Substitutions in a minibinder against ribosomal protein uL24

The target is large ribosomal subunit protein uL24.

Target sequence: MKTKLKKGDRVVIIAGKDKGKEGNITLIDRKNGRVVVEGCNMITKHQKANAANQGGLIEREAPIHMSNVMYVHSGKAARLGVEIKDGKKVRVAIVNKERFVID

Starting binder sequence: QELTDYEKSLFENEAQEFAKEFFKGEDYSIEYEYTIENGKKVAYAYIYPGGKPDKNNYIRMTWRQQ

Here is the predicted structure of the unmutated complex.
């Protein structure tokens, strides 16, 4: 699945339980059209205590479908576009019809 | 108050099982960190696609002592 999002981009969750949370993309799964966002869509597994271990909480970020995140530009949700600059394609953030080169 | 070898092995087994399922035969590597935060044991696993550490290309699994 093709996307203009890149690893390291800051995004905001726009739907579901984490709506409004922001985080950096730490992994892009292009095959399934999903991203992993630090601190978002957390899954928890409890480790039970036993004689050798006090027990604990395992946490990890589950993937989020790309349609549920937006790029964040200067604290605002933005759409991504492409422009030609010096003969090369660059990404632009689009906020309220204004375009900002981000590459 | 460091994690024991047994505690590390439990966490490392969880991280390996997750990575095997997530990557389904594709290459990955895992780096572990063990520390104390607020008086409690904490373990981190950073799982990198393709086996190359990259702060912008990983899955993090965390274990926190309850």
């Amino acid at each position: 699945m093709k996307t203009k999002l890149k690893k390291g981009d800051r995004v905001v969750i726009i739907a579901g339980k984490d709506k409004g949370k922001e985080g950096n993309i730490t992994l892009i799964d292009r095959k399934n059209g999903r991203v992993v966002v630090e601190g978002c869509n957390m899954i928890t597994k409890h480790q039970k205590a036993n004689a050798a271990n006090q027990g604990g909480l395992i946490e990890r970020e589950a993937p989020i479908h790309m349609s549920n995140v937006m790029y964040v530009h200067s604290g605002k949700a933005a759409r991504l576009g492409v422009e030609i600059k010096d003969g090369k394609k660059v990404r632009v953030a689009i906020v309220n019809k204004e375009r900002f080169v981000i590459d | 108050q460091e994690l024991t070898d047994y505690e590390k092995s439990l966490f490392e087994n969880e991280a390996q099982e997750f990575a095997k399922e997530f990557f389904k035969g594709e290459d990955y590597s895992i780096e572990y960190e063990y520390t104390i935060e607020n008086g409690k044991k904490v373990a981190y696993a950073y799982i990198y696609p393709g086996g190359k550490p990259d702060k912008n290309n990983y899955i993090r699994m965390t274990w926190r002592q309850q």

Every complex described here is a computed model, and every binding outcome is a prediction rather than a measurement.

Step 1 makes four substitutions in the binder, p.Tyr6Arg, p.Glu7Gln, p.Phe18Trp and p.Gln66Arg, and is predicted to be very harmful. Beforehand, the binder's helix rests Tyr6 against target Ala52 and Phe18 against target Arg60, while its terminal Gln66 forms a backbone hydrogen bond with target Gly55. The variant cannot be placed reliably on the target, and no single substitution can be blamed.

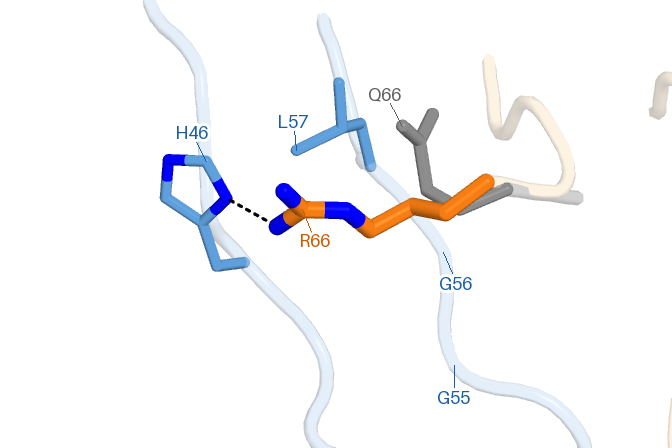
Binder p.Gln66Arg near target Gly55, Gly56 and Leu57, with the old side chain gray, the new one orange and target residues blue. Dashes in these pictures mark polar contacts in a single prediction; the text follows the consensus of the predictions, so the two can differ.

Step 2 applies p.Trp63Gln to the starting design, with a predicted effect that is strongly harmful. On the binder's third strand, Trp63 covers target Gly55, Gly56 and Ile58 and hydrogen bonds to target Gln47. Glutamine leaves the binding geometry uncertain, probably because a polar amide is a poor cover for this largely nonpolar patch.

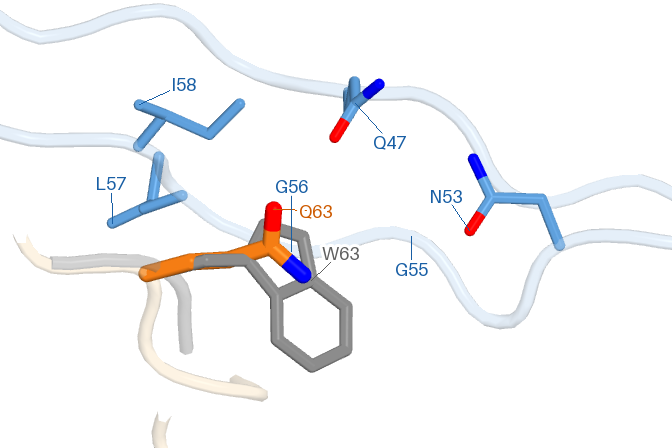
Binder p.Trp63Gln beside target Gln47, Gly55, Gly56 and Ile58.

In step 3, p.Phe22Ile is predicted to be harmless but no improvement. Either hydrophobic side chain reaches from the helix to target Pro63, which may explain the tolerance. A salt bridge appears between binder Glu26 and target Lys31 without evident benefit, and the starting design is kept.

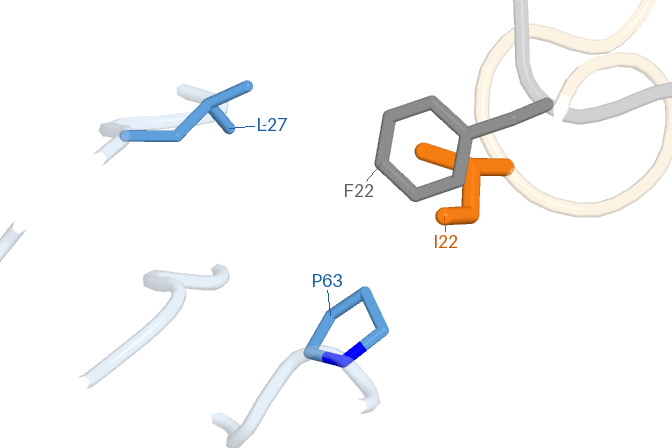
Binder p.Phe22Ile with target Leu27 and Pro63.

Step 4 combines p.Glu14Asp, p.Phe22His, p.Arg60Leu and p.Arg64Glu, a set predicted to be severely harmful. Originally, binder Glu14 forms a salt bridge with target Lys45, and binder Arg60 forms one with target Glu61. Shortening the first side chain and removing the second's charge could disrupt both, but the new model is too uncertain to show this.

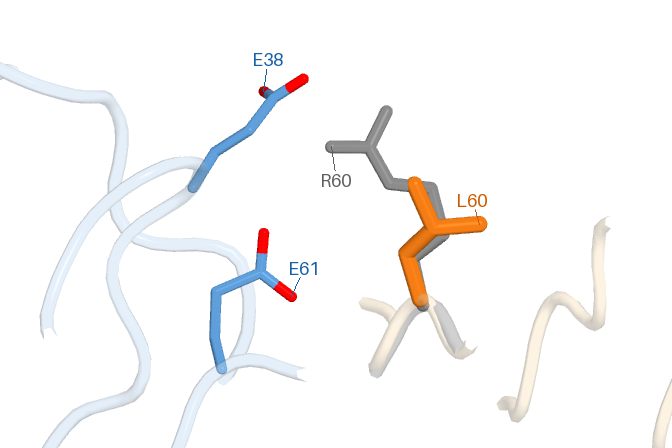
Binder p.Arg60Leu, overlaid on the earlier design's pose, near target Glu38 and Glu61.

Together, p.Phe18Asp, p.Thr62Met, p.Trp63His and p.Gln66His in step 5 are expected to be harmful. No dependable arrangement of the complex emerges. Replacing the large aromatic groups that lie against target Arg60 and Ile58 with smaller, more polar ones is a plausible cause.

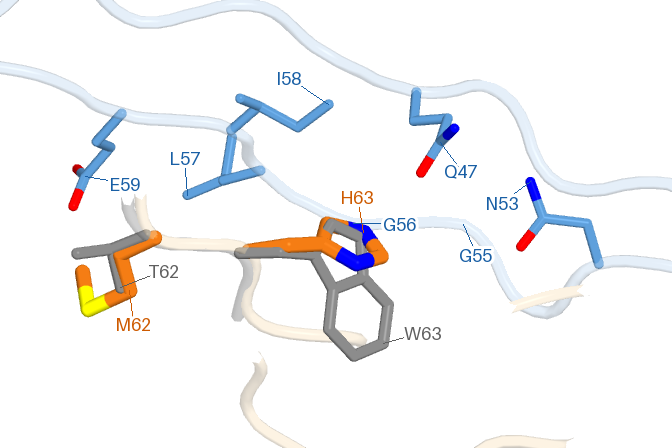
Binder p.Trp63His and p.Thr62Met alongside target Gln47, Ile58 and Glu59.

Step 6 introduces p.Glu21Asp, p.Tyr58Arg, p.Thr62Ile and p.Trp63Leu, and the combination is predicted to be helpful. On the binder's third strand, Arg58 keeps tyrosine's backbone hydrogen bonds to target Thr26 and adds a salt bridge to target Glu38. Binder Ile62, whose branched shape suits a strand, preserves the backbone pairing with target Glu59. Binder Leu63 gives up the hydrogen bond to target Gln47 but still covers target Gly56 and Ile58, while binder Asp21 makes no lasting contact. The credit cannot be divided, and all four pass into the best design so far.

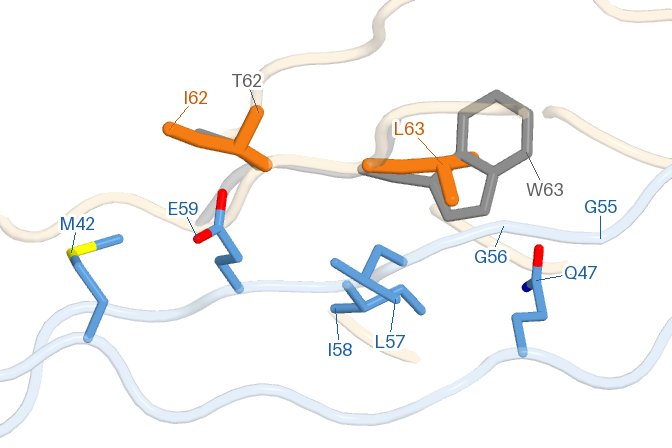
Binder p.Trp63Leu and p.Thr62Ile facing target Gly56, Ile58 and Glu59.

Against that design, step 7 tries p.Tyr6Met, p.Phe18Lys, p.Arg60Lys and p.Gln65Arg, which are predicted to be harmful. Binder Lys18 puts a positive charge beside target Arg60, where a neutral ring lay, so repulsion may contribute. Binder Met6 only grazes target Ala52, and binder Lys60 keeps a salt bridge to target Glu38 but loses the one to Glu61. New hydrogen bonds from binder Arg65 to target Gln47, Asn53 and Gly55 do not rescue the set.

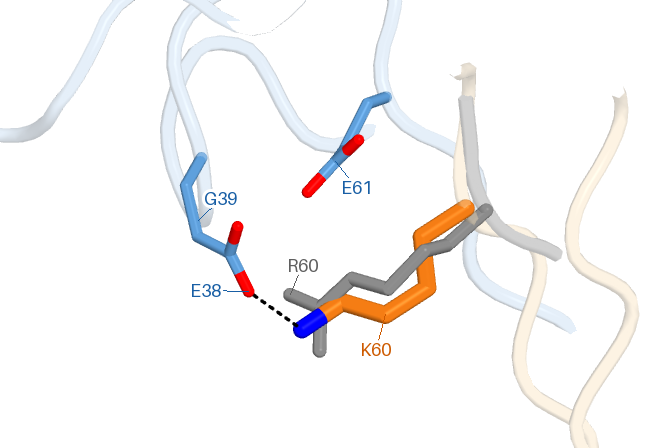
Binder p.Arg60Lys near target Glu38 and Glu61.

For step 8, with p.Glu7Asn, p.Arg60Pro, p.Met61Arg and p.Leu63Arg, the predicted effect is very harmful. The binder has no trustworthy placement, so the old contacts are the only guide. Proline lacks both the charge and the backbone NH of binder Arg60, threatening its pairing with target Glu61. The new arginines also put charge where hydrophobic side chains met target Ile58.

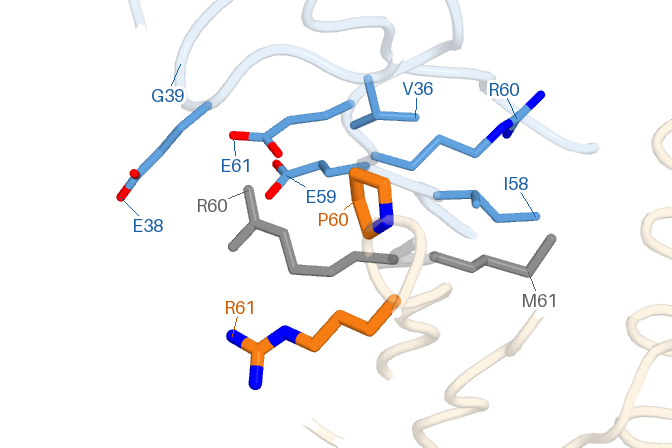
Binder p.Arg60Pro and p.Met61Arg opposite target Glu38, Ile58, Arg60 and Glu61.

Step 9 makes one substitution, p.Pro49Leu, predicted to be helpful. In the best design so far, Pro49 on the binder's second strand only brushes target Leu27. Leucine reaches farther and settles against it, suggesting a gain from hydrophobic contact, even though binder Asn57 loses its packing against target Lys7. The substitution is carried forward.

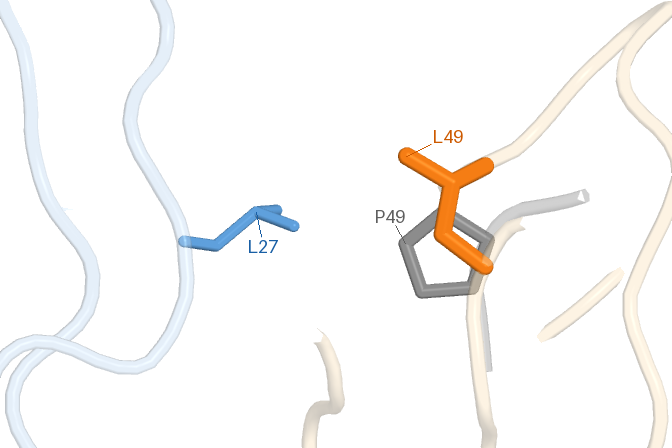
Binder p.Pro49Leu next to target Leu27.

In step 10, p.Asn56Asp, p.Arg58Tyr and p.Leu63Tyr are predicted to be highly harmful. Returning binder position 58 to tyrosine removes the salt bridge to target Glu38, and binder Arg60 loses its backbone hydrogen bonds to target Glu61. These losses may outweigh the new hydrogen bond from binder Tyr63 to target Gly55. Binder Asp56 stays at the fringe of the interface.

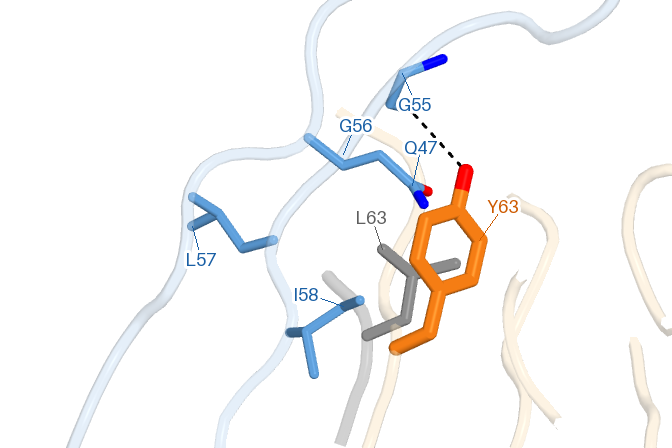
Binder p.Leu63Tyr with target Gly55, Gly56 and Ile58.

Step 11 tests p.Glu14Tyr alone, and its computed effect is very harmful. Tyrosine lies against target Lys45, Ile58 and Arg60 and hydrogen bonds to that arginine, but cannot replace glutamate's salt bridge to Lys45. Contacts also shift along the helix, where binder Glu7 lets go of target Asn53 and Gln54. This basic part of the target seems to favor a negative charge over added bulk.

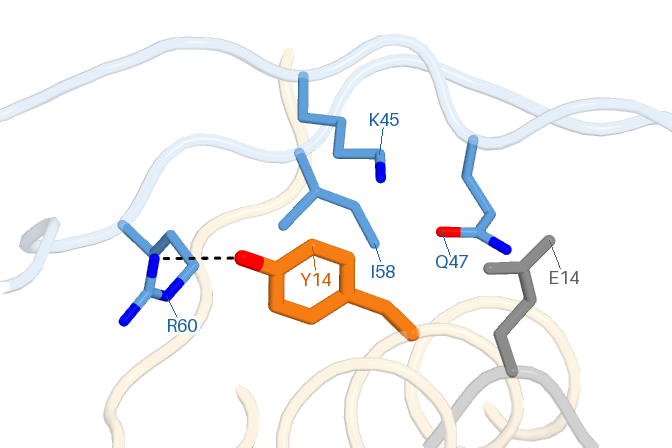
Binder p.Glu14Tyr among target Lys45, Gln47, Ile58 and Arg60.

The substitutions of step 12, p.Leu10Glu, p.Lys41Thr and p.Gln66His, are predicted to be strongly harmful. Binder position 10 trades packing against target Asn53 for a hydrogen bond, binder position 41 loses a faint contact with target Gln54, and binder His66 gains a backbone hydrogen bond to target Gly55. These contacts do not readily explain so large a decline.

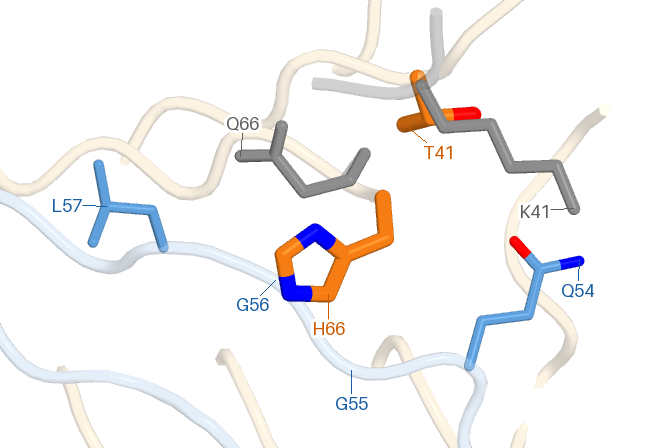
Binder p.Gln66His and p.Lys41Thr around target Gln54 through Leu57.

Step 13 brings together p.Phe23Leu, p.Lys55Leu, p.Asn56Gly and p.Leu63Ala, and is expected to be severely harmful. Binder Phe23 previously met target Leu27, and binder Leu63 met target Gly56 and Ile58. Smaller side chains may leave both patches underfilled, although the variant's position on the target is unresolved.

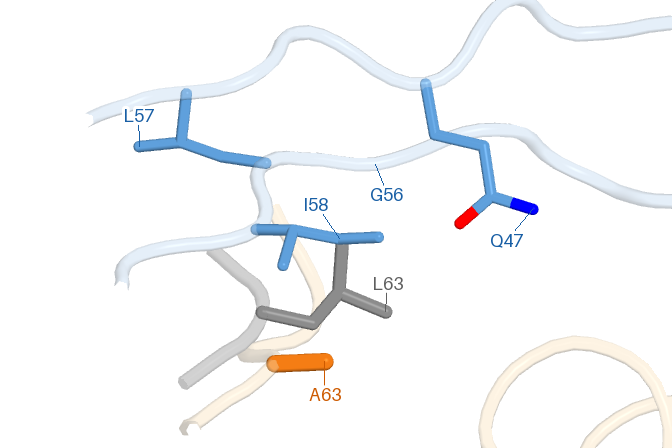
Binder p.Leu63Ala near target Gly56 and Ile58.

With p.Phe11Leu, p.Ile47Phe and p.Met61Leu, step 14 is predicted to be helpful. Two binder positions that had no stable contact join the interface: Leu11 on the helix meets target Ile58, and Phe47 on the second strand meets target Leu27. Binder Leu61 retains methionine's contacts with target Ile58 and Arg60. Fuller coverage of both hydrophobic patches is a likely explanation, though no substitution is tested alone. This variant becomes the best design so far.

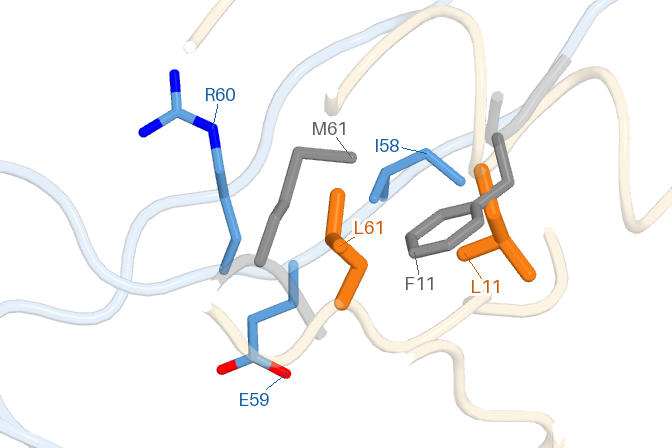
Binder p.Met61Leu and p.Phe11Leu by target Ile58, Glu59 and Arg60, with the old binder overlaid on the new pose.

Step 15 applies p.Glu17Trp, p.Phe18Leu, p.Phe22His and p.Ile62Ala, with a very harmful predicted result. By now, binder Phe18 and Phe22 both spread over target Leu27, Val36 and Pro63. Binder Leu18 reaches only target Arg60, and binder His22 only target Asp29 and Pro63, so lost hydrophobic coverage probably matters. Binder Trp17 also forfeits a hydrogen bond to target Gln47, while binder Ala62 keeps its backbone bond to target Glu59 but loses the packing there.

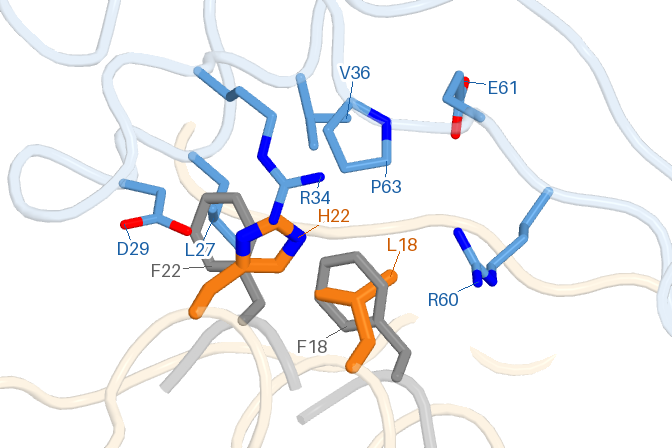
Binder p.Phe22His and p.Phe18Leu with target Leu27, Asp29, Val36, Arg60 and Pro63.

In step 16, p.Ser9Lys, p.Asp21Glu, p.Tyr48Phe and p.Asn56Asp are predicted to be harmless, leaving the design about level. Binder positions 9 and 48 stay out of steady contact, and either acid at binder position 21 forms a salt bridge with target Arg34. Binder Asp56 now rests against target Lys7, but the set is not retained.

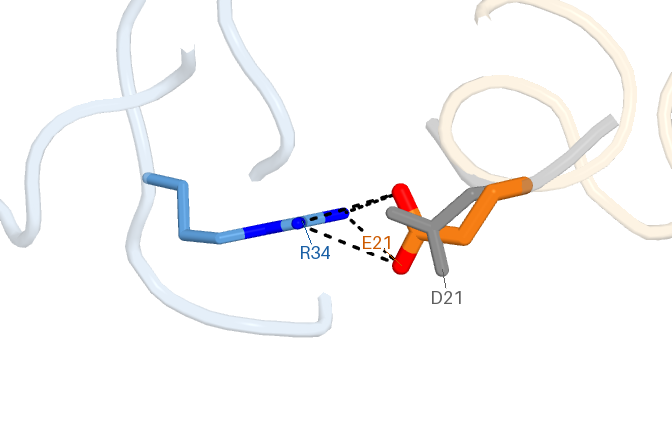
Binder p.Asp21Glu beside target Arg34.

Step 17 consists of p.Glu17Arg, p.Phe18Leu, p.Phe47Trp and p.Gln66Leu, and the prediction is that it is highly harmful. Binder Leu18 again fails to reach target Leu27, Val36 and Pro63, and binder Arg17 loses the hydrogen bond to target Gln47. Binder Trp47 still contacts target Leu27, while binder Leu66 loosens from target Gly56 and Leu57. The resemblance to step 15 points toward binder positions 17 and 18 without separating them.

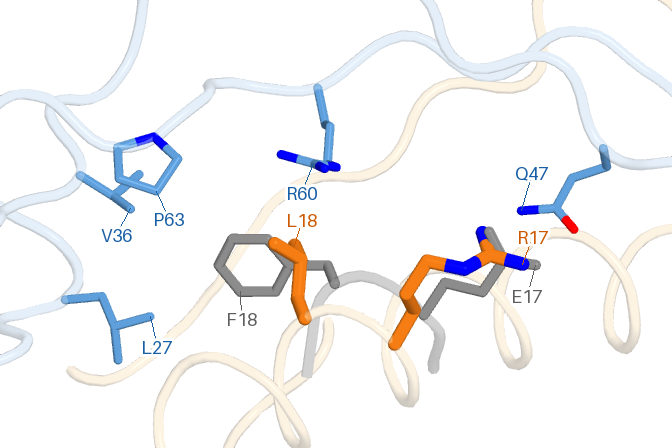
Binder p.Phe18Leu and p.Glu17Arg near target Leu27, Val36, Gln47, Arg60 and Pro63.

In step 18, p.Asn13Asp, p.Gly50Lys and p.Asn56Asp are predicted to be harmful. Before and after, binder position 13 only skims target Gln47, and binder positions 50 and 56 make little or no contact. Binder Phe22 loses touch with target Arg34, but that also happens in step 16, so the contacts leave this outcome unexplained.

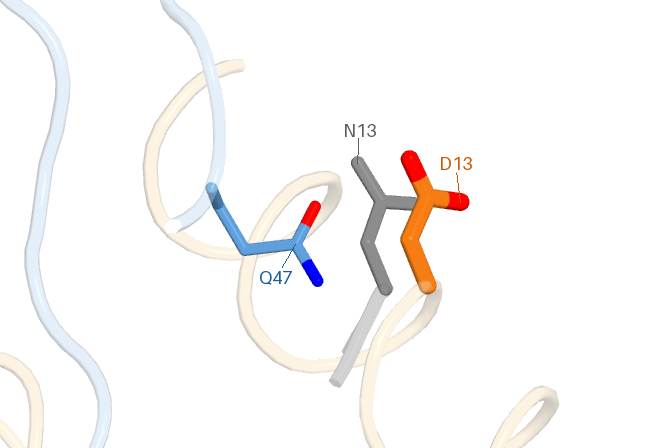
Binder p.Asn13Asp next to target Gln47.

The best design overall is the one from step 14, predicted to be a large improvement on the start. It carries p.Phe11Leu, p.Glu21Asp, p.Ile47Phe, p.Pro49Leu, p.Tyr58Arg, p.Met61Leu, p.Thr62Ile and p.Trp63Leu.

Final binder sequence: QELTDYEKSLLENEAQEFAKDFFKGEDYSIEYEYTIENGKKVAYAYFYLGGKPDKNNRIRLILRQQ

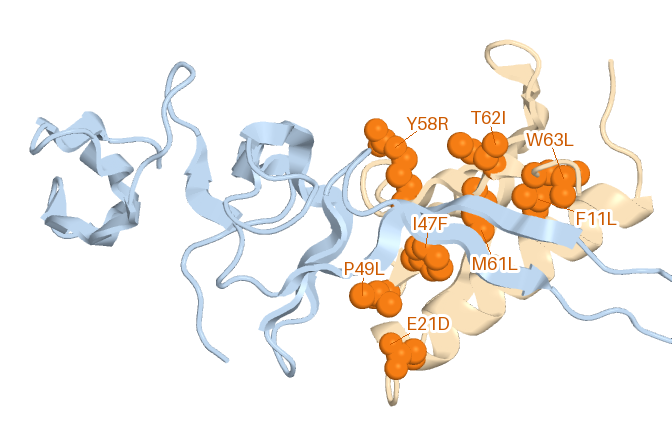
The whole final complex, with the target pale blue, the binder pale orange and side chains that differ from the start as orange spheres.

The predictions favor a binder that covers two hydrophobic patches and pairs its third strand and tail with the backbone of target Glu59 and Leu57. Around target Ile58, they favor leucines at binder positions 11, 61 and 63. Over target Leu27, Val36 and Pro63, they favor phenylalanines at binder positions 18 and 22, although isoleucine at 22 is tolerated in the starting design. Binder Phe23 and Phe47 add cover on target Leu27. Binder Leu49 is the only gain shown in isolation, though its contact with that residue is not prominent in the final model.

Around these patches, the models favor complementary charges: binder Glu14 near target Lys45 and Arg60, an acid at binder position 21 for target Arg34, and arginines at binder positions 58 and 60 near target Glu38 and Glu61. They also favor keeping binder Glu17 as a hydrogen bond partner for target Gln47. The clearest things to avoid in the binder are glutamine at 63 and tyrosine at 14. With less certainty, because the substitutions come in groups, the predictions also disfavor smaller or charged side chains at 18 and 63, histidine at 22, and proline in the pairing strand.